# Side-chain substitutions in a minibinder against ribosomal protein L23

A methionine at the very start of the chain marked one edge of the binding site on bacterial 50S ribosomal protein L23, a component of the large ribosomal subunit. From there the site ran across a largely nonpolar surface formed by the first few residues and by neighbouring helices. All structures and binding outcomes described here came from computation, not from measurement.

Target sequence: MILLKPIITEKSHQATSRGVFTFAVLPLASKSQIRQEVETLFKVNVLKITTRRAHLTPKKTGSRRLEGTAKVGKYARVQLKAGQTISLFDLKEKA

Starting design, an 88-residue minibinder: SDEEVRRWLDYDERHADEIFAEFREKLREARRSGSEEAIREVKEYRRELLEIAAENIRELKPLFSPRFRRRAERLIRKIERYIRVIDQ

Structure prediction before any mutation:
């Protein structure tokens, strides 16, 4: 399991109008793993994936050895087939 | 949708359960090695993964419907119980 959370910010939410949905994922996640998990979980078709490394979580306390696995992660921008959406990204609009 | 929120929470719960199941396996291996450092490393790593999982749910919880907020709260408490077991 490689999806950590949906990224729901003003910028990533704006990208959903272009069919692009952003997730935090494990650093070792491949594009094929991300495609499979997103397609299975949300019942959608993924056209393209872009990834970049990111610092995903603050460390409350800890060992330096754990920093590399907990603090270093990856963002995945996932482009869906036209007309498809992931409604988790719309939750903020209803609040 | 409520179905997507349910699927996401099911996914998160399976991930937390997997982290804890692997903790128990890795802890047994570390104890067989006799190394206190190996034991500490297994505990710290698995605790941190569970803390991250719980915090990610807390960030999303306010966005859920009341039914799913209550489910999210139960899942957070389950993860917190896992953390307490690790800390023992």
């Amino acid at each position: 399991m490689i999806l950590l959370k949906p990224i729901i910010t003003e910028k990533s939410h704006q990208a959903t109008s272009r069919g692009v949905f952003t997730f935090a994922v494990l650093p070792l996640a491949s594009k094929s793993q991300i495609r499979q998990e997103v397609e299975t979980l949300f019942k959608v078709n993924v056209l393209k994936i872009t990834t970049r490394r990111a610092h995903l979580t603050p460390k409350k306390t800890g060992s330096r050895r754990l920093e590399g696995t907990a603090k270093v992660g990856k963002y995945a921008r996932v482009q869906l087939k036209a007309g498809q959406t992931i409604s988790l990204f719309d939750l903020k609009e209803k609040a | 949708s409520d179905e997507e929120v349910r699927r996401w929470l099911d996914y998160d719960e399976r991930h937390a359960d997997e982290i804890f199941a692997e903790f128990r396996e890795k802890l047994r291996e570390a104890r067989r090695s006799g190394s206190e450092e190996a034991i500490r490393e297994v505990k710290e790593y698995r605790r941190e993964l569970l803390e991250i999982a719980a915090e990610n749910i807390r960030e999303l919880k306010p966005l859920f419907s009341p039914r799913f907020r209550r489910r999210a709260e139960r899942l957070i408490r389950k993860i917190e119980r896992y953390i307490r077991v690790i800390d023992q």

In the starting model, the binder's first helix laid Glu4, Arg7, Trp8, Tyr11, Arg14 and His15 along the site. Its second helix added contacts with target Lys5, Pro6 and Leu91, among others. Each candidate carried one substitution and was compared with the current lead, initially the starting design.

## Glutamate 41 to aspartate

Changing glutamate 41 to aspartate was predicted to be neutral. This position, in the binder's second helix, made no lasting contact with the target in either form. Shortening the side chain while keeping its charge had no evident bearing on the interface, and the starting design remained the current lead.

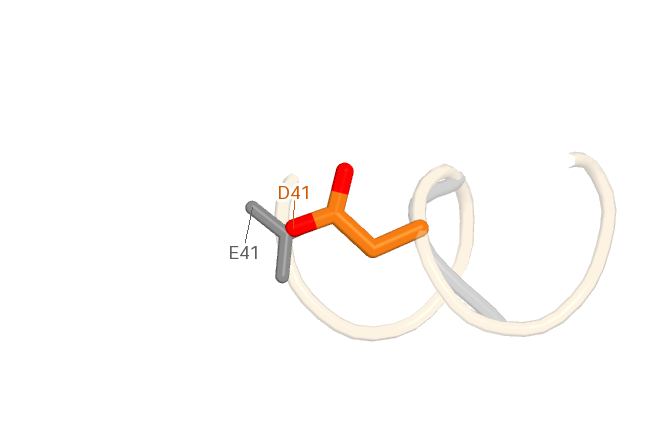
Glutamate 41 to aspartate, with the old binder superposed on the new pose and the old side chain in gray, the new in orange; target residues, blue in these close-ups, lay too far away to be drawn. Here and below, any dashes link polar atoms that lie close in one sampled model; some don't hold up in repeat predictions, and the text doesn't count them.

## Glutamate 4 to glutamine

Predicted binding was unchanged by substituting glutamate 4 to glutamine. In the binder's first helix, Glu4 lay against target Phe42, Ile86 and Ser87, and hydrogen-bonded to Ser87 and to the backbone of Ser87 and Leu88. Gln4 kept the Phe42 contact and the bonds to Ser87, and found new backbone partners in Phe42 and Thr85, while binder Val5 lost contact with target Leu91. The neutral amide apparently supplied a comparable set of hydrogen bonds, suggesting that the charge was dispensable. Glu4 was retained.

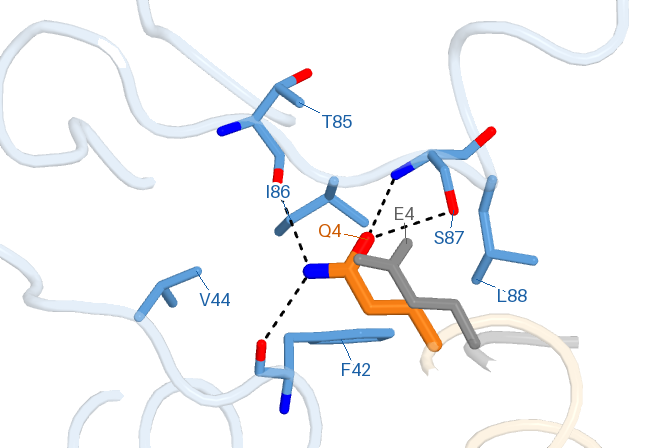
Glutamate 4 to glutamine, shown with target Phe42, Val44, Thr85, Ile86, Ser87 and Leu88.

## Histidine 15 to phenylalanine

The substitution of histidine 15 to phenylalanine was predicted to be beneficial. His15, farther along the first helix, had touched only target Met1, whereas Phe15 reached Met1, Leu4 and Leu26. Binder Leu49 also came against target Leu26, although the salt bridge from binder Glu59 to target Lys5 was lost. A nonpolar ring probably suited this cluster of methionine and leucines better than the polar imidazole. This candidate became the current lead.

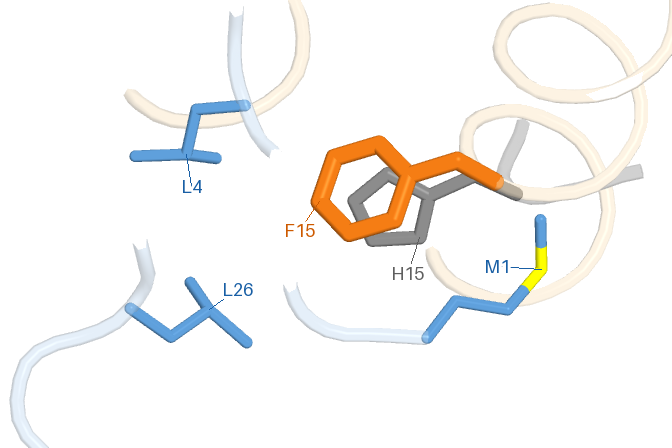
Histidine 15 to phenylalanine, shown with target Met1, Leu4 and Leu26.

## Arginine 7 to glutamine

With arginine 7 changed to glutamine, predicted binding was reduced. Arg7, in the first helix, rested on target Leu41 and Lys43, which put its positive charge close to that of the lysine. Gln7 removed the like-charge pairing but only grazed both residues. Lost packing may have contributed, though the contacts alone did not establish the cause. The substitution was not kept.

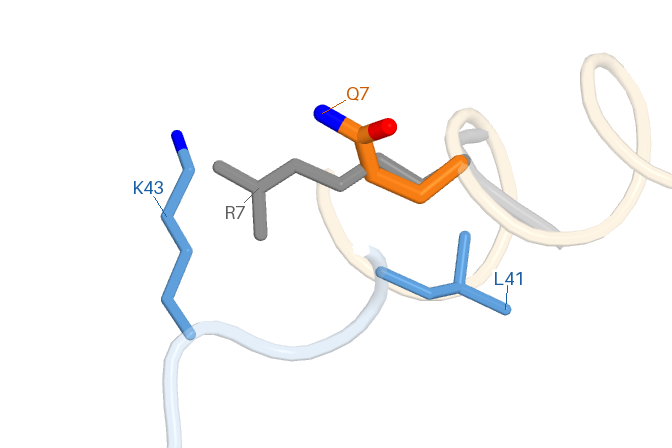
Arginine 7 to glutamine, shown with target Leu41 and Lys43.

## Tryptophan 8 to phenylalanine

Changing tryptophan 8 to phenylalanine was predicted to be strongly deleterious. From the middle of the first helix, Trp8 contacted target Leu3, Leu4, Lys5, Pro6, Leu41 and Leu88; Phe8 kept only Leu88. Binder Phe15 also lost target Leu26, and binder Phe64 lost target Leu91. New contacts with target Lys92, a salt bridge from binder Glu59 and packing by binder Leu60, did not compensate. The broad indole appeared to span a pocket that the smaller ring could not fill, and Trp8 stayed.

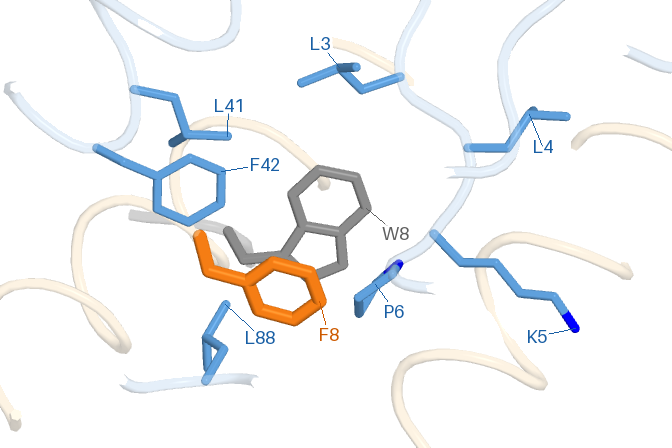
Tryptophan 8 to phenylalanine, shown with target Leu3, Leu4, Lys5, Pro6, Leu41, Phe42 and Leu88.

## Aspartate 12 to glutamine

Predicted binding fell on substituting aspartate 12 to glutamine. Asp12, in the first helix, only brushed target Leu4, and Gln12 made similarly marginal contact with Leu3 and Leu4. So small a difference did not explain the outcome. The current lead kept Asp12.

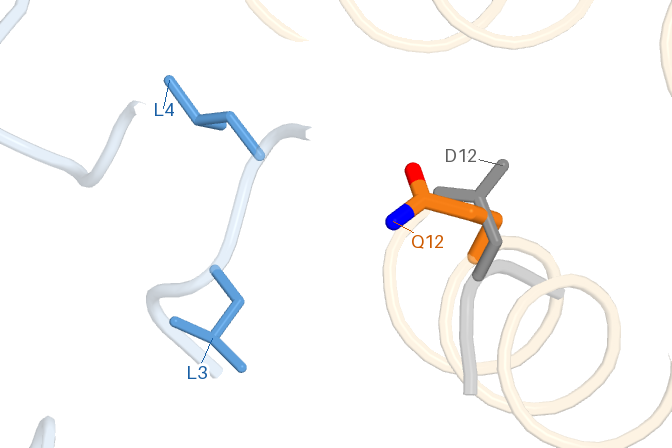
Aspartate 12 to glutamine, shown with target Leu3 and Leu4.

## Tyrosine 11 to phenylalanine

The change of tyrosine 11 to phenylalanine greatly reduced predicted binding. Tyr11, one helical turn beyond binder Trp8, lay against target Met1, Leu3, Glu37 and Leu41, and hydrogen-bonded to Glu37 and to the backbone of Ile2 and Leu3. Phe11 preserved the packing on Met1, Leu3 and Leu41 but none of the hydrogen bonds, and binder Phe15 lost target Leu26. Since the two side chains differ only by a hydroxyl, that group probably fixed the ring in place and satisfied polar atoms within the interface. Tyr11 was retained.

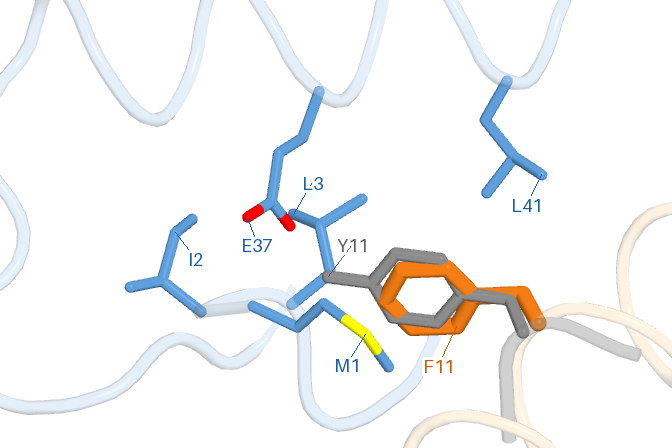
Tyrosine 11 to phenylalanine, shown with target Met1, Ile2, Leu3, Glu37 and Leu41.

## Phenylalanine 15 to glutamate

Substituting phenylalanine 15 to glutamate was predicted to be highly deleterious. Phe15 had covered target Met1, Leu4 and Leu26, but the candidate could not be placed reliably on the target, so no contacts could be assigned to Glu15. A likely reason was the cost of stripping water from a carboxylate among nonpolar side chains. The current lead stood.

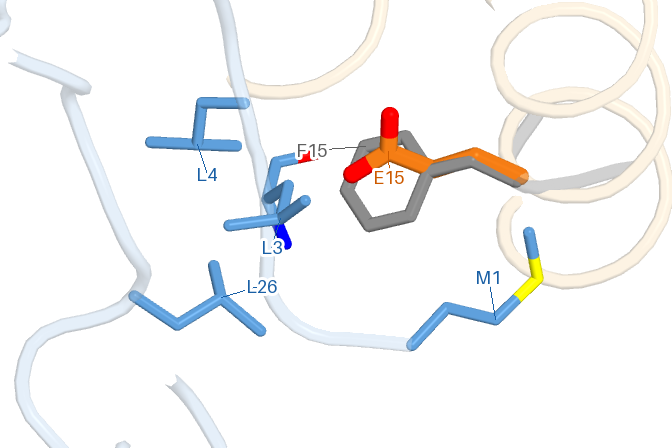
Phenylalanine 15 to glutamate, with the candidate superposed on the earlier design's pose beside target Met1, Leu3, Leu4 and Leu26.

## Arginine 7 to alanine

A neutral effect was predicted for arginine 7 to alanine. Ala7 gave up the arginine's packing on target Leu41 and Lys43, keeping only a faint contact with Leu41, and removed the charge near Lys43. These effects may have offset each other. Glutamine had made the same trade and fared worse, however, a difference the contacts did not explain; alanine's strong helix preference was one possibility. Arg7 remained in the current lead.

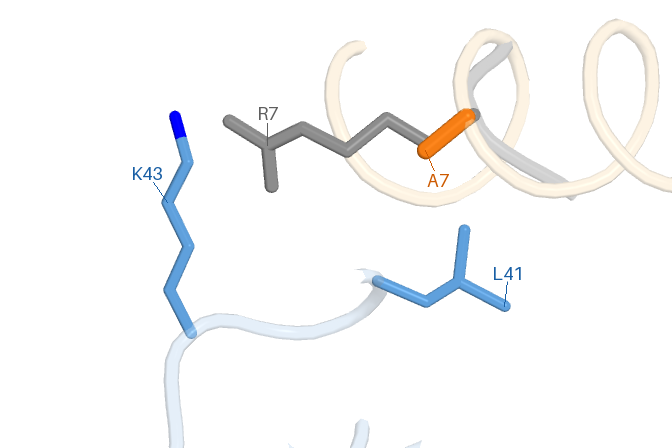
Arginine 7 to alanine, shown with target Leu41 and Lys43.

## Phenylalanine 15 to serine

Changing phenylalanine 15 to serine left predicted binding about the same. Ser15 kept target Met1 but lost Leu4 and Leu26, and the binder shifted on the target. Binder Ile19 now met Met1, Asn56 hydrogen-bonded to the target's Leu4 backbone, and Glu59 regained its salt bridge to target Lys5. Meanwhile, binder Tyr11 and Arg14 left Met1, and Tyr11 lost its bond to target Glu37.

The new pose may have made up for the missing ring. Position 15 therefore did not strictly require a large nonpolar residue, although histidine and especially glutamate had fared worse than phenylalanine. Phe15 was kept.

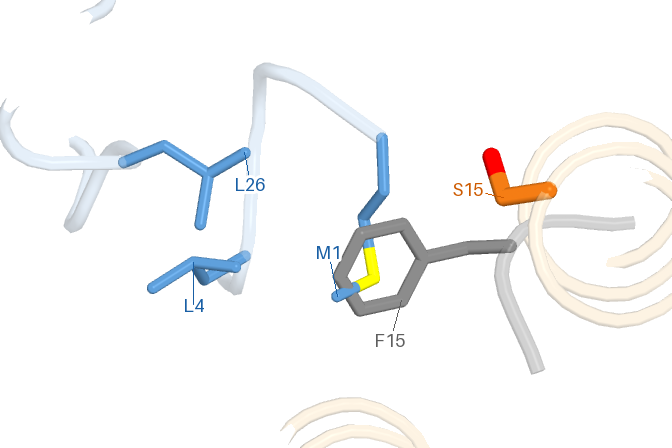
Phenylalanine 15 to serine, shown with target Met1, Leu4 and Leu26.

## Arginine 7 to tyrosine

Predicted binding was improved by the substitution of arginine 7 to tyrosine. Like Arg7, Tyr7 packed against target Leu41 and Lys43, but it brought no positive charge near the lysine. Glutamine and alanine had shown that removing the charge was not enough, so the gain plausibly came from doing so while preserving the packing. The candidate became the current lead, carrying Tyr7 and Phe15.

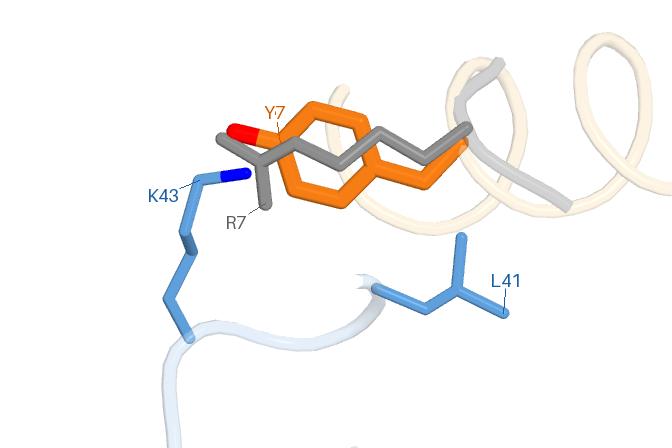
Arginine 7 to tyrosine, shown with target Leu41 and Lys43.

## Alanine 53 to leucine

Changing alanine 53 to leucine was predicted to be beneficial. Ala53, in the second helix, had no persistent target contact, whereas Leu53 reached target Leu4. In addition, binder Phe15 extended its contacts to target Ile2 and Leu3, and binder Glu18 hydrogen-bonded to the backbone of target Met1. The longer nonpolar side chain probably filled a gap and helped seat the target's N-terminal segment against both helices. Leu53 was carried forward in the current lead.

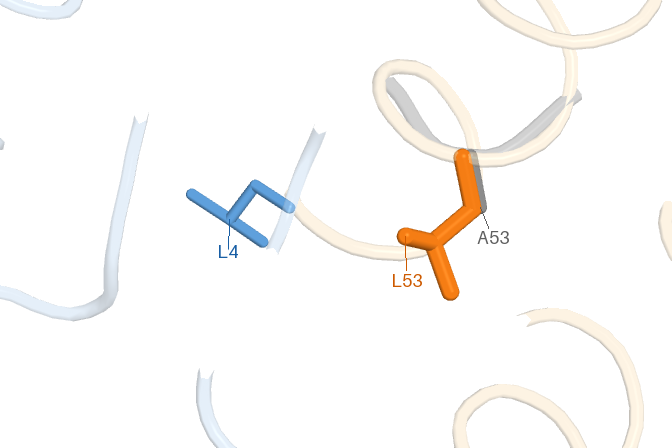
Alanine 53 to leucine, shown with target Leu4.

## Isoleucine 52 to aspartate

A large reduction in predicted binding followed the change of isoleucine 52 to aspartate. Ile52, in the second helix, made only glancing contact with target Leu4 and Lys5, yet no dependable model of the complex was obtained with Asp52. The lost contacts seemed too slight to account for this. Aspartate favors helices poorly and would have put a charge beside the nonpolar patch, and either property could have contributed. Ile52 was retained.

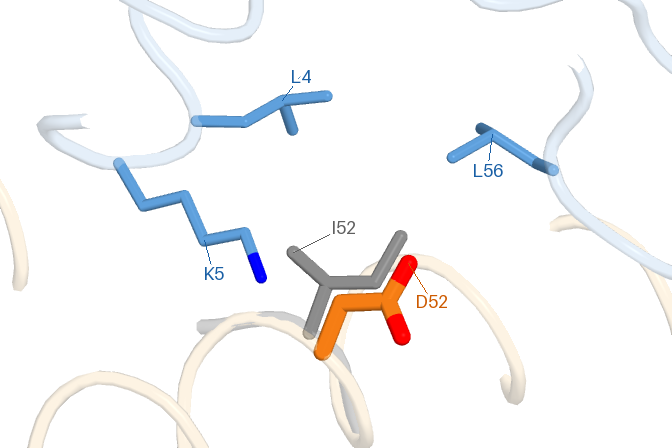
Isoleucine 52 to aspartate, with the candidate superposed on the earlier design's pose beside target Leu4, Lys5 and Leu56.

## Glutamate 41 to asparagine

For glutamate 41 to asparagine, predicted binding was unchanged. Neither side chain held a steady contact with the target. Together with the aspartate result, this suggested that length and negative charge mattered little at this second-helix position. The current lead kept Glu41.

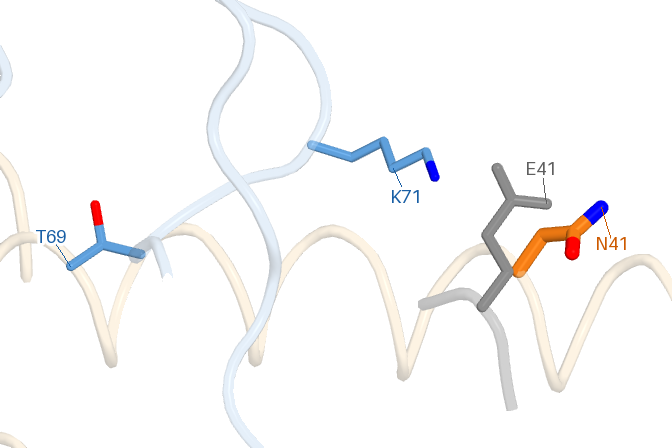
Glutamate 41 to asparagine, shown with target Thr69 and Lys71.

## Glutamate 44 to lysine

The charge reversal of glutamate 44 to lysine was predicted to be neutral. Glu44, in the second helix, skimmed target Thr69, and Lys44 lightly touched Glu67 and Gly68 instead. Binder Glu51 and Ile52 gained contact with target Pro58, without a predicted benefit. These peripheral contacts appeared to count for little, and the substitution was not adopted.

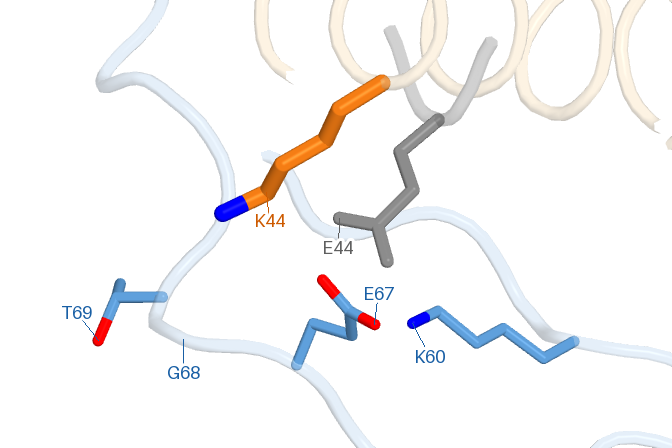
Glutamate 44 to lysine, shown with target Lys60, Glu67, Gly68 and Thr69.

## Serine 1 to arginine

Substituting serine 1 to arginine had no appreciable effect on predicted binding. Ser1, at the binder's N-terminus, made a backbone hydrogen bond to target Ser87, a residue that Arg1 scarcely reached. A bond at a presumably mobile chain end probably contributed little. Ser1 was kept.

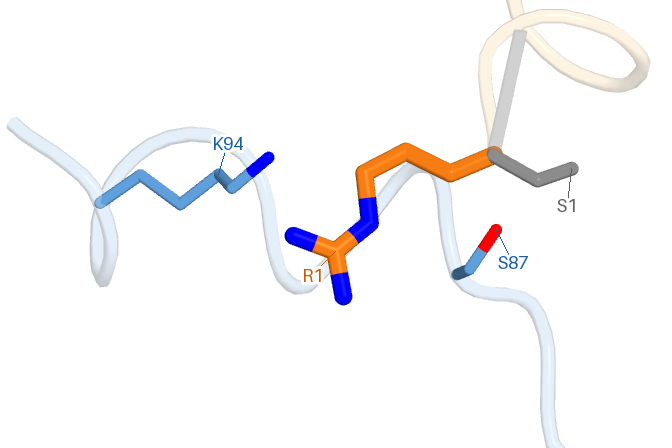
Serine 1 to arginine, shown with target Ser87 and Lys94.

## The final design

The best design combined histidine 15 to phenylalanine, arginine 7 to tyrosine and alanine 53 to leucine. Its predicted binding was greatly improved over the start, and its interface was modelled with confidence.

Final sequence: SDEEVRYWLDYDERFADEIFAEFREKLREARRSGSEEAIREVKEYRRELLEILAENIRELKPLFSPRFRRRAERLIRKIERYIRVIDQ

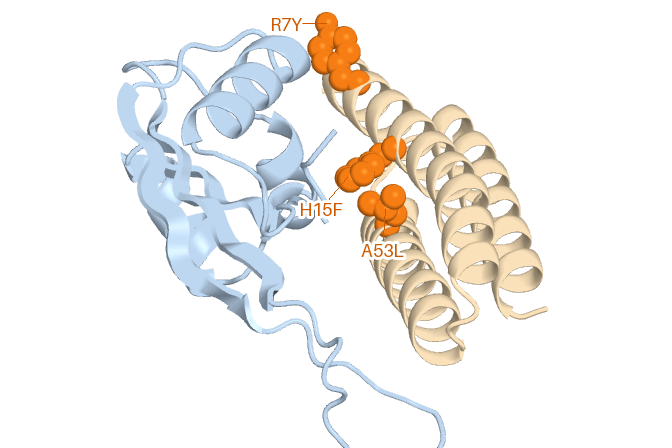
The whole final complex, with the target in pale blue, the binder in pale orange and the side chains that differ from the start as orange spheres.

## What the predictions favored at this site

The predictions favored a helix anchored by two aromatic residues. Binder position 8 called for tryptophan, spanning target Leu3 through Pro6, Leu41 and Leu88. Position 11 called for tyrosine, with its hydrogen bonds to target Glu37 and the Ile2 and Leu3 backbone. Phenylalanine was a poor replacement for either.

Around these anchors, the predictions favored uncharged packing: tyrosine at binder position 7 against target Leu41, leucine at 53 against target Leu4, and phenylalanine at 15 against target Met1 through Leu4 and Leu26, though serine was tolerated there in a shifted pose. Position 4 accepted glutamate or glutamine, both hydrogen-bonding around target Ser87. Binder positions 1, 41 and 44 were indifferent to the substitutions tried.

The changes to avoid, according to the predictions, were smaller rings or lost hydrogen bonds at the anchors, acidic side chains at binder positions 15 and 52 near target Leu4, and, for less clear reasons, glutamine at positions 7 and 12.